User: The target is a cystatin-like protein from the tiger rattlesnake, Crotalus tigris, possibly just one domain of it. The site lies mostly on its beta strands. The binder is a 78-residue minibinder.

Target sequence: MMHSQMPVRSLLCALLMLPLGMPQGLVELRLSDQGVQQAAAFAVQEYNDGRQDAPSFFKKLRVVYAQSPVNFPNVYHLTIALVQTACIKRPGTTMAYVKIQQCPLFPGQPQVNCYFKITSYHGDTMSLDVQMCLDSIDTNVQWTPEHRHL

Starting binder: QFRRVARITLEKLSLILRRIFSRDDVEEVIELLESNGVNYLTFNVRDDDDDDDDDELLEALFIFFSRILREREREREQ

Predicted starting complex, target first:
């Protein structure tokens, strides 16, 4: 149990050594940054893959903001405004991000604002670490999984 | 690798946000969410060690809502 035989001061020294090694701040990224755009495309694809309950694809309206830790520039914190499109999902079919972004909007659909934490790895692979979305049960134009029907 | 999914009501969200933001800022966030018809927050995290989930949630909330509060402050100054 005495893993913490070390005093609190020693724990702080270990944290300082961790960065090789500074405590991290966040840097705001330009929305035109290629890495931001690539991460946003990945986020939209992951969002649509997770929304198997939705009958049509969501597209990105805009990246609202993008940030990265100073010491981990391969990590992206994105806020993206998403909106449902008129492009219907078909079983066994995928649609490329470029095509999804060309889809017309479904009228009256509210924006869905989501936060994404994405890590880019060597070899151009990415992972979605966190997705956090503001959701509603507004019945005016509400899209619910239980009522999805093709 | 599986993802963990949680829905957080505005009432619970208010309590969590108080760990990060002032009472006045939390009230502003909740009012903004309510006025826009938001009823809950959906949180998905990569399934790894359970120890990191609270930290991941607090980090996400801080980044997401700090920016919203900053943008609203800027709008009021215009």
């Amino acid at each position: 149990m005495m893993h913490s035989q070390m005093p609190v001061r020693s724990l702080l020294c270990a944290l300082l050594m961790l960065p090789l090694g500074m405590p991290q701040g966040l840097v705001e990224l330009r929305l035109s940054d290629q890495g931001v755009q690539q991460a946003a495309a990945f986020a939209v694809q992951e969002y649509n893959d997770g929304r198997q309950d939705a009958p049509s694809f969501f597209k990105k309206l805009r990246v609202v903001y993008a940030q990265s830790p100073v010491n981990f520039p391969n990590v992206y914190h994105l806020t993206i405004a998403l909106v449902q499109t008129a492009c219907i999902k078909r079983p066994g079919t995928t649609m490329a991000y470029v095509k999804i972004q060309q889809c017309p909007l479904f009228p009256g659909q509210p924006q869905v604002n989501c936060y994404f934490k994405i890590t880019s790895y060597h070899g151009d692979t990415m992972s979605l670490d966190v997705q956090m979305c503001l959701d509603s049960i507004d019945t005016n134009v509400q899209w619910t999984p239980e009522h999805r029907h093709l | 690798q599986f993802r963990r999914v949680a829905r957080i009501t505005l009432e619970k969200l208010s309590l969590i946000l108080r760990r990060i933001f002032s009472r006045d800022d939390v009230e502003e966030v909740i009012e903004l969410l309510e006025s826009n018809g938001v009823n809950y927050l959906t949180f998905n995290v990569r399934d790894d060690d359970d120890d990191d989930d609270d930290d991941e949630l607090l980090e996400a909330l801080f980044i997401f809502f700090s920016r919203i509060l900053r943008e609203r402050e800027r709008e009021r100054e215009q």

How do they meet, and how are designs compared?

Reply: The binder's second strand pairs with the target strand around Q131 to D135, while its third helix lies across the sheet. All structures and effects on binding here are computed predictions, not measurements. Each design is built on the reference, the best so far, and its substitutions carry forward only if predicted affinity increases.

User: What comes of R3->Q, V38->P and L41->M? Binder R3 forms a salt bridge with target E46 and touches L128. Binder V38 rests on target L134, and binder L41 on M132 and L134.

Reply: Predicted affinity decreases sharply, and the binder shifts. Q3 hydrogen bonds to the target's L128 backbone, while P38 and M41 keep the old contacts, with M41 adding C133. The lost salt bridge could matter, as could a rigid proline just before the pairing strand.

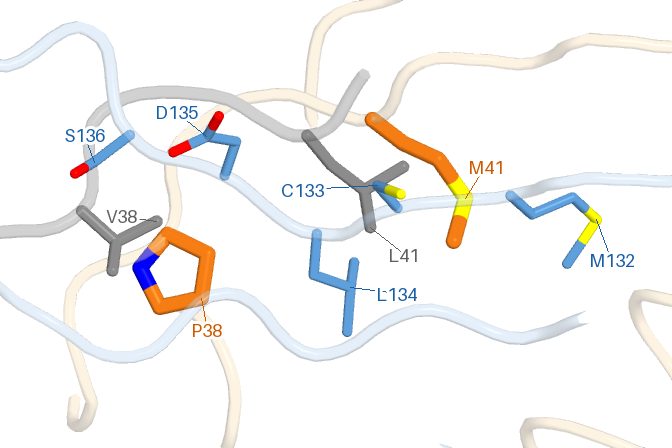
Binder L41->M and V38->P beside target M132 to S136, with old side chains gray, new ones orange and target residues blue. Only one of the repeated predictions is pictured each time, with dashes for its possible hydrogen bonds; the text follows the consensus of the predictions, so the two can differ.

User: And Y40->R, T42->I and R67->Q? In the binder's strand, Y40 and T42 pair with the target backbone and contact D135, T42 through a hydrogen bond. Binder R67 bridges to target E28 and leans on Y65.

Reply: Predicted affinity increases, making this the reference. The pairing holds, R40 forms a salt bridge with target D135, and I42 lies against that same aspartate. Binder Q67 keeps the Y65 contact and hydrogen bonds to target Q67, T79 and the backbone of H77 and T79. An amide both donates and accepts hydrogen bonds, which may suit this polar patch, though all three substitutions share the credit.

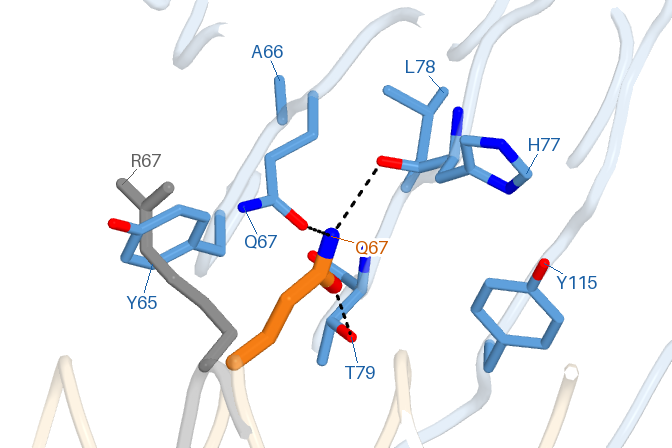
Binder R67->Q near target Y65, Q67, H77 and T79, with the old binder laid onto the new pose.

User: What about L32->F with E71->K? Binder L32 has no lasting contact, while binder E71 forms a salt bridge with target R62 and touches V64.

Reply: The pair decreases predicted affinity and moves the binder. F32 reaches target W143, and K71 lies on target Y65. Putting a positive charge where an acid paired with arginine is a plausible cause, but it is not isolated.

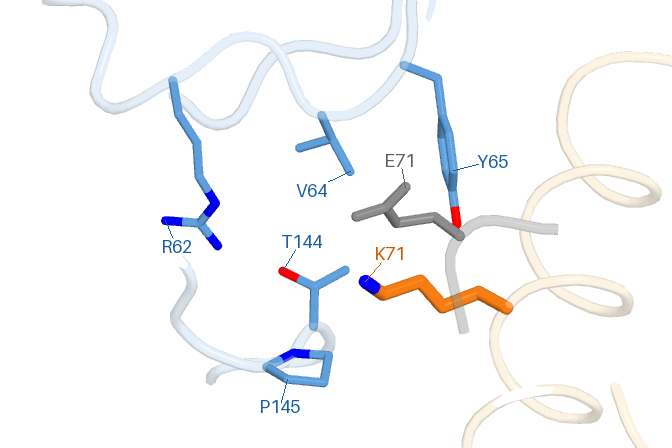
Binder E71->K near target R62, V64 and Y65.

User: Suppose L33->M and F62->L. Binder L33 sits on target L134, and binder F62 makes no consistent contact.

Reply: Predicted affinity holds steady. M33 still covers target L134, and L62 stays off the interface. Both remain hydrophobic, which seems sufficient.

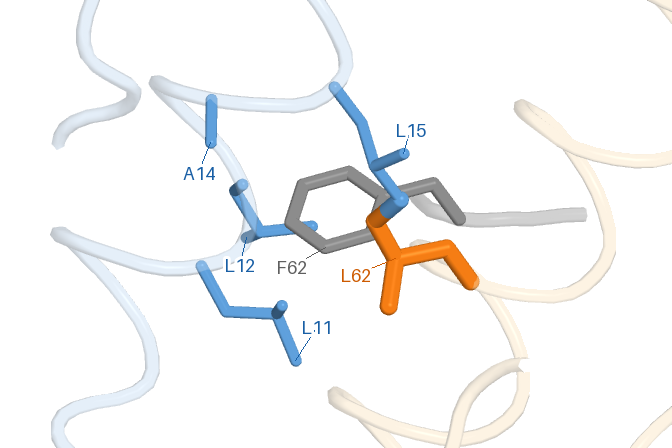
Binder F62->L with target L11, L12, A14 and L15.

User: How about L41->Q and I68->R? Binder L41 lies against target M132, and binder I68 grazes L134.

Reply: There is a large decrease in predicted affinity, and no reliable pose emerges, so the new contacts are unknown. Polar side chains are probably costly to bury beside these hydrophobic residues, and might also disturb the binder's fold.

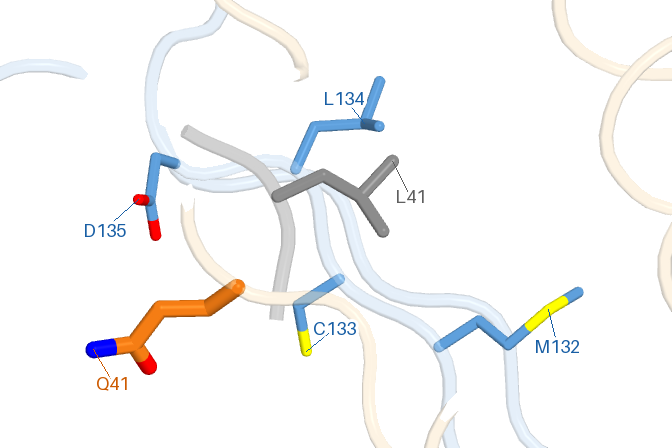
Binder L41->Q beside target M132 to D135.

User: Take G37->H, V38->R and E59->Y. Binder G37 skims target S136, V38 rests on target L134, and E59 forms a salt bridge with target K117.

Reply: Predicted affinity decreases as the binder changes position. H37 still skims S136, and R38 touches target L134 and D135 and hydrogen bonds to the Q111 backbone. Y59 only brushes target P23, L26 and H77. Losing the charge pair, or placing arginine on a hydrophobic patch, could be responsible.

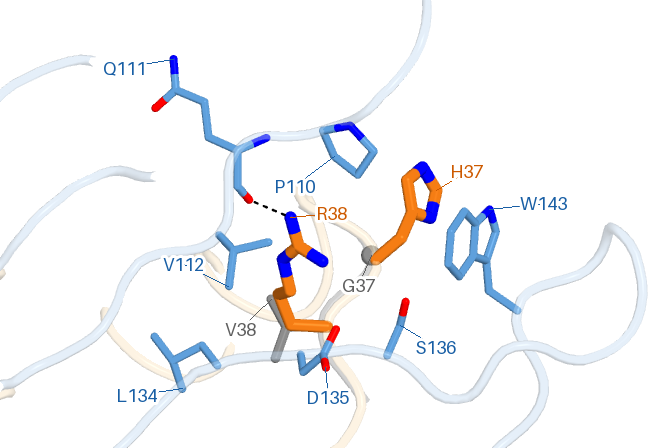
Binder V38->R and G37->H near target Q111, L134, D135 and S136.

User: What do N44->K and V45->T do? Binder N44 pairs through its backbone with target Q131, and V45 lightly touches target D129 and V130.

Reply: They increase predicted affinity and join the earlier gains in a new reference. Both positions keep their contacts, while binder F2 now settles on target L128 and Q131. Lysine might suit the nearby acidic D129, but no salt bridge appears, so the local contacts leave the gain unexplained.

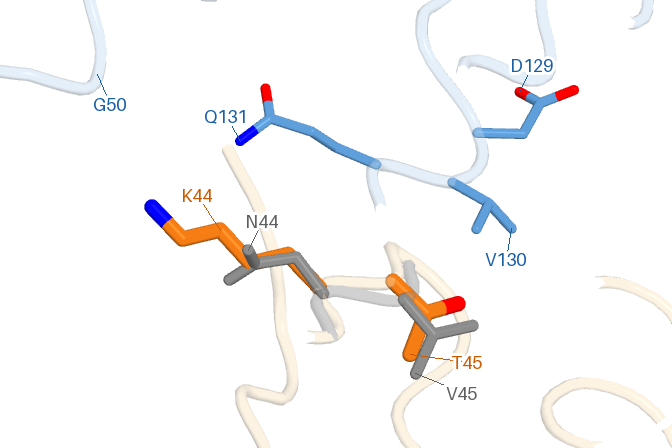
Binder N44->K and V45->T beside target D129, V130 and Q131.

User: And N36->M with N39->G? Binder N36 touches target W143. Binder N39 pairs with the target's D135 backbone and touches I137.

Reply: Predicted affinity is essentially unchanged. M36 merely grazes target N113, and G39 loses I137 but keeps the pairing. Backbone hydrogen bonds need no side chain, which probably explains why glycine serves.

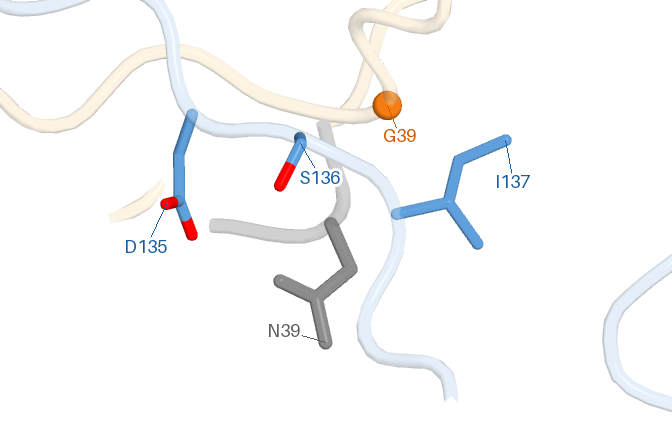
Binder N39->G beside target D135, S136 and I137.

User: Consider G37->H with T45->N. Binder G37 skims target D135 to I137, and T45 skims target D129 and V130.

Reply: Predicted affinity stays level. Both replacements make the same faint contacts, suggesting that the target asks little of these side chains.

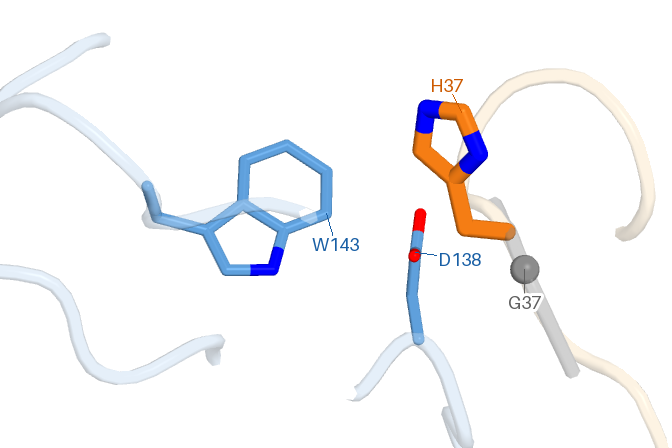
Binder G37->H with target D138 and W143.

User: What about F43->K, K44->Q and E59->Q? Binder F43 covers target V130 and M132, K44 pairs with target Q131, and E59 bridges to target K117.

Reply: Predicted affinity decreases steeply, with a displaced pose. K43 and Q44 only graze target Q131, and Q59 hardly reaches K117, which pairs with binder E56 instead. Lysine likely makes a poor substitute for a ring on a hydrophobic surface, though the lost strand pairing and neutralized E59 may contribute.

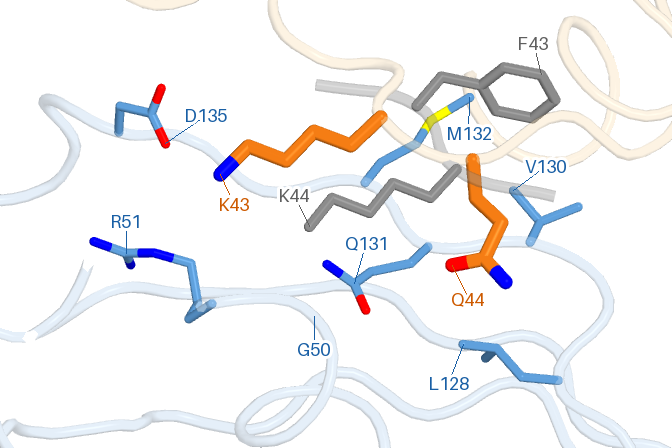
Binder K44->Q and F43->K near target V130, Q131 and M132.

User: How do L32->M and F62->R fare? In this reference, binder L32 touches target L150 and binder F62 touches target P23.

Reply: They leave predicted affinity about the same. Neither new side chain keeps a stable contact, so these peripheral interactions appear dispensable.

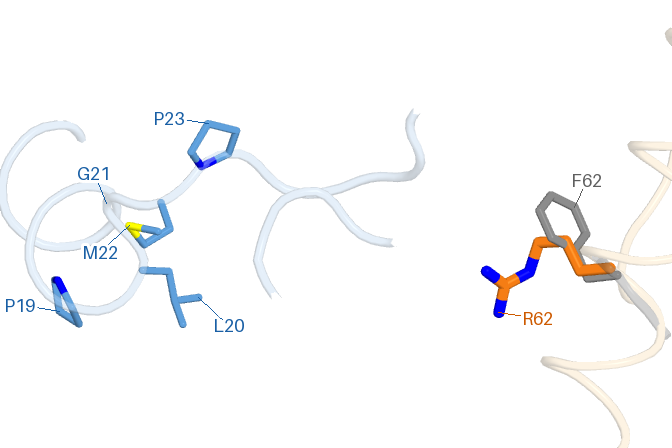
Binder F62->R near target P19 to P23.

User: And N39->R with R46->I? Binder N39 pairs with target D135 and touches I137. Binder R46 pairs with target D129, lies against it and L128, and hydrogen bonds to the L128 backbone.

Reply: No clear change in predicted affinity follows. R39 keeps both interactions, and I46 loses L128 but stays paired with D129. At both ends of the strand, the backbone seems to matter more than the side chain.

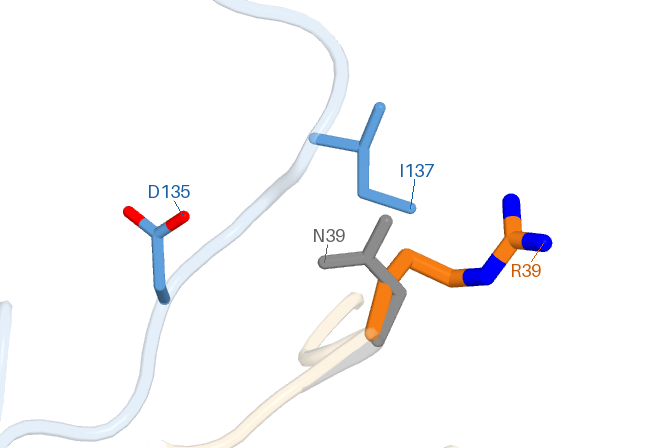
Binder N39->R beside target D135 and I137, with the old binder laid onto the new pose.

User: Suppose N36->Q, I42->M and F64->D. Binder N36 touches target W143, and I42 pairs with target C133 and touches D135. Binder F64 nestles among target T79, C114, Y115, M132 and L134.

Reply: A large decrease in predicted affinity comes with a shifted pose. Q36 grazes target S136, and M42 leaves its pairing for W143. D64 hydrogen bonds to target T79 and, through backbone, to Y65. A small charged group in place of the ring probably leaves this largely hydrophobic patch uncovered, although the other substitutions may add to the loss.

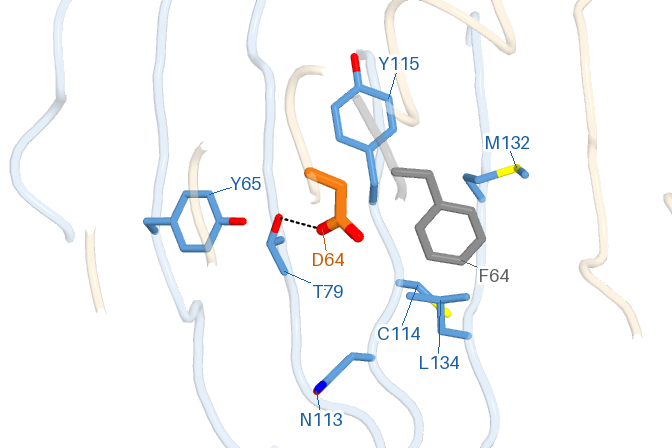
Binder F64->D near target Y65, T79, Y115, M132 and L134.

User: What of N36->S, T45->I and F65->R? Binder N36 touches target W143, T45 skims target D129 and V130, and F65 rests on target L134.

Reply: Predicted affinity decreases greatly, and the pose changes. S36 hydrogen bonds to target S10, I45 brushes D129, and R65 contacts target L15 and its backbone. Since positions 36 and 45 tolerate other substitutions, removing hydrophobic cover from L134 is the leading suspect.

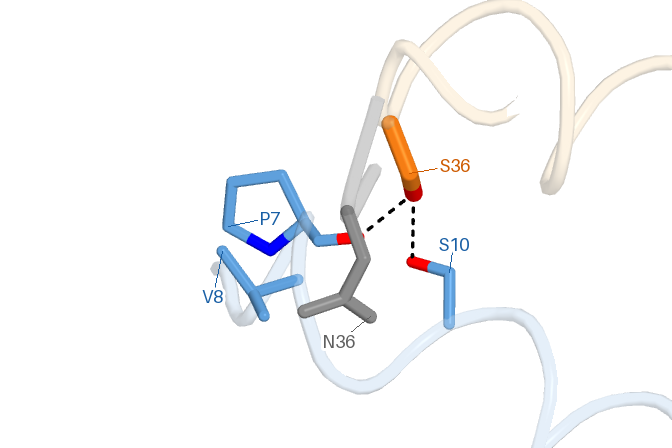
Binder N36->S near target P7, V8 and S10, with the old binder laid onto the new pose.

User: How about F2->W and E75->L? Binder F2 lies on target L128 and Q131, and E75 hydrogen bonds to target H149.

Reply: Predicted affinity barely moves. W2 covers the same residues, so the larger ring appears to fit. L75 loses the histidine contact, which is probably too exposed to contribute much.

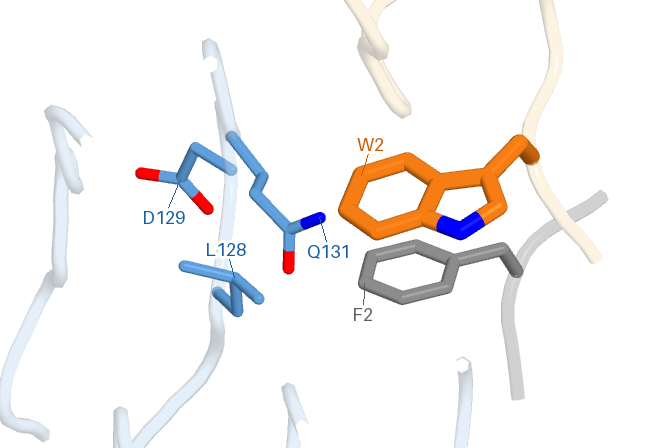
Binder F2->W beside target L128, D129 and Q131.

User: And S35->N with N36->Y? Binder S35 has no persistent contact, and N36 touches target W143.

Reply: Predicted affinity is much as before. Neither replacement engages the target steadily, again suggesting that the W143 contact is optional.

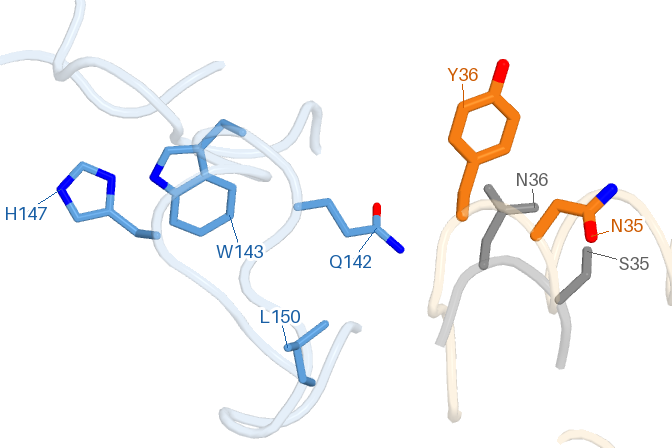
Binder N36->Y and S35->N with target Q142, W143, H147 and L150.

User: Take L41->F, L61->Y and Q67->Y. Binder L41 covers target M132 and L134, and L61 touches target M132. Binder Q67 rests on target Y65 and hydrogen bonds to target Q67, H77 and T79.

Reply: Predicted affinity decreases by a wide margin, and the binder is repositioned. F41 keeps its contacts, but Y61 scarcely reaches M132. Y67 lies on target V64 and Y65 without the glutamine's hydrogen bonds, and binder N39 unpairs from target D135. The added rings may crowd the interface, though no single one can be blamed.

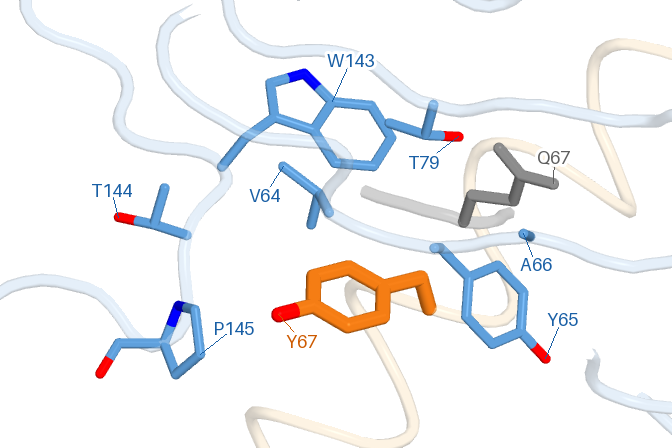
Binder Q67->Y near target V64, Y65, A66 and T79.

User: What about F62->L with F64->L? Binder F62 touches target P23, and F64 contacts target T79, C114, Y115, M132 and L134.

Reply: Predicted affinity decreases. L62 brushes target M22, while L64 keeps only M132 and L134. Binder Q67 also loses its hydrogen bonds to the target backbone. F62->L appeared harmless earlier, so the likely cause is that leucine at 64, though hydrophobic, cannot span the patch.

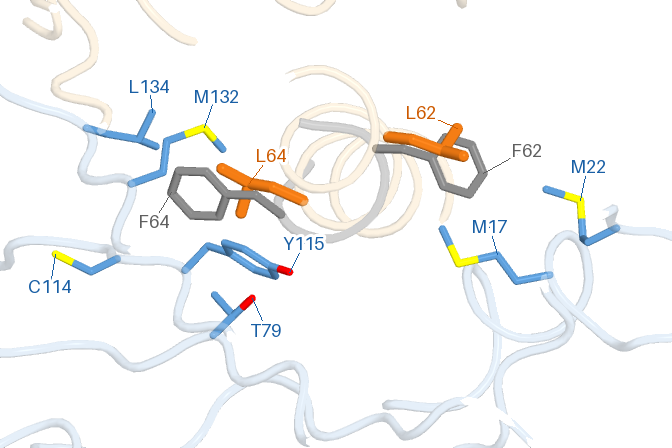
Binder F64->L and F62->L with target M22, T79, Y115, M132 and L134.

User: Which design is best overall?

Reply: It is the one combining Y40->R, T42->I, R67->Q, N44->K and V45->T. Its predicted affinity increases over the start, and its modelled interface is confident.

Final binder: QFRRVARITLEKLSLILRRIFSRDDVEEVIELLESNGVNRLIFKTRDDDDDDDDDELLEALFIFFSQILREREREREQ

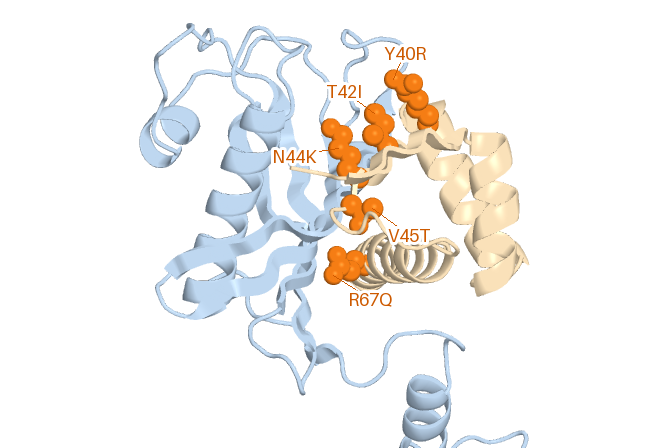
The whole final complex, with the target pale blue, the binder pale orange and side chains that differ from the start as orange spheres.

User: What does this target want from a binder?

Reply: The predictions favor a strand, binder positions 39 to 46, paired with target D129 to D135, and hydrophobic side chains over target Y115, V130, M132 and L134. The evidence is clearest for phenylalanine at binder position 64. Binder L41, F43, L61 and F65 also look worth keeping, though each was changed only alongside others.

Around that core, the predictions favor binder R40 opposite target D135, binder Q67 near target H77 and T79, and an acid at 59 facing target K117. Binder I42, K44 and T45 belong to the best design without individual credit. Binder positions 36, 39, 46, 62 and 75 tolerate quite different side chains.

The changes to avoid, on these predictions, are charged or polar residues in the hydrophobic core, a smaller side chain at 64, added bulk at 41, 61 and 67 together, and anything that unpairs the strand.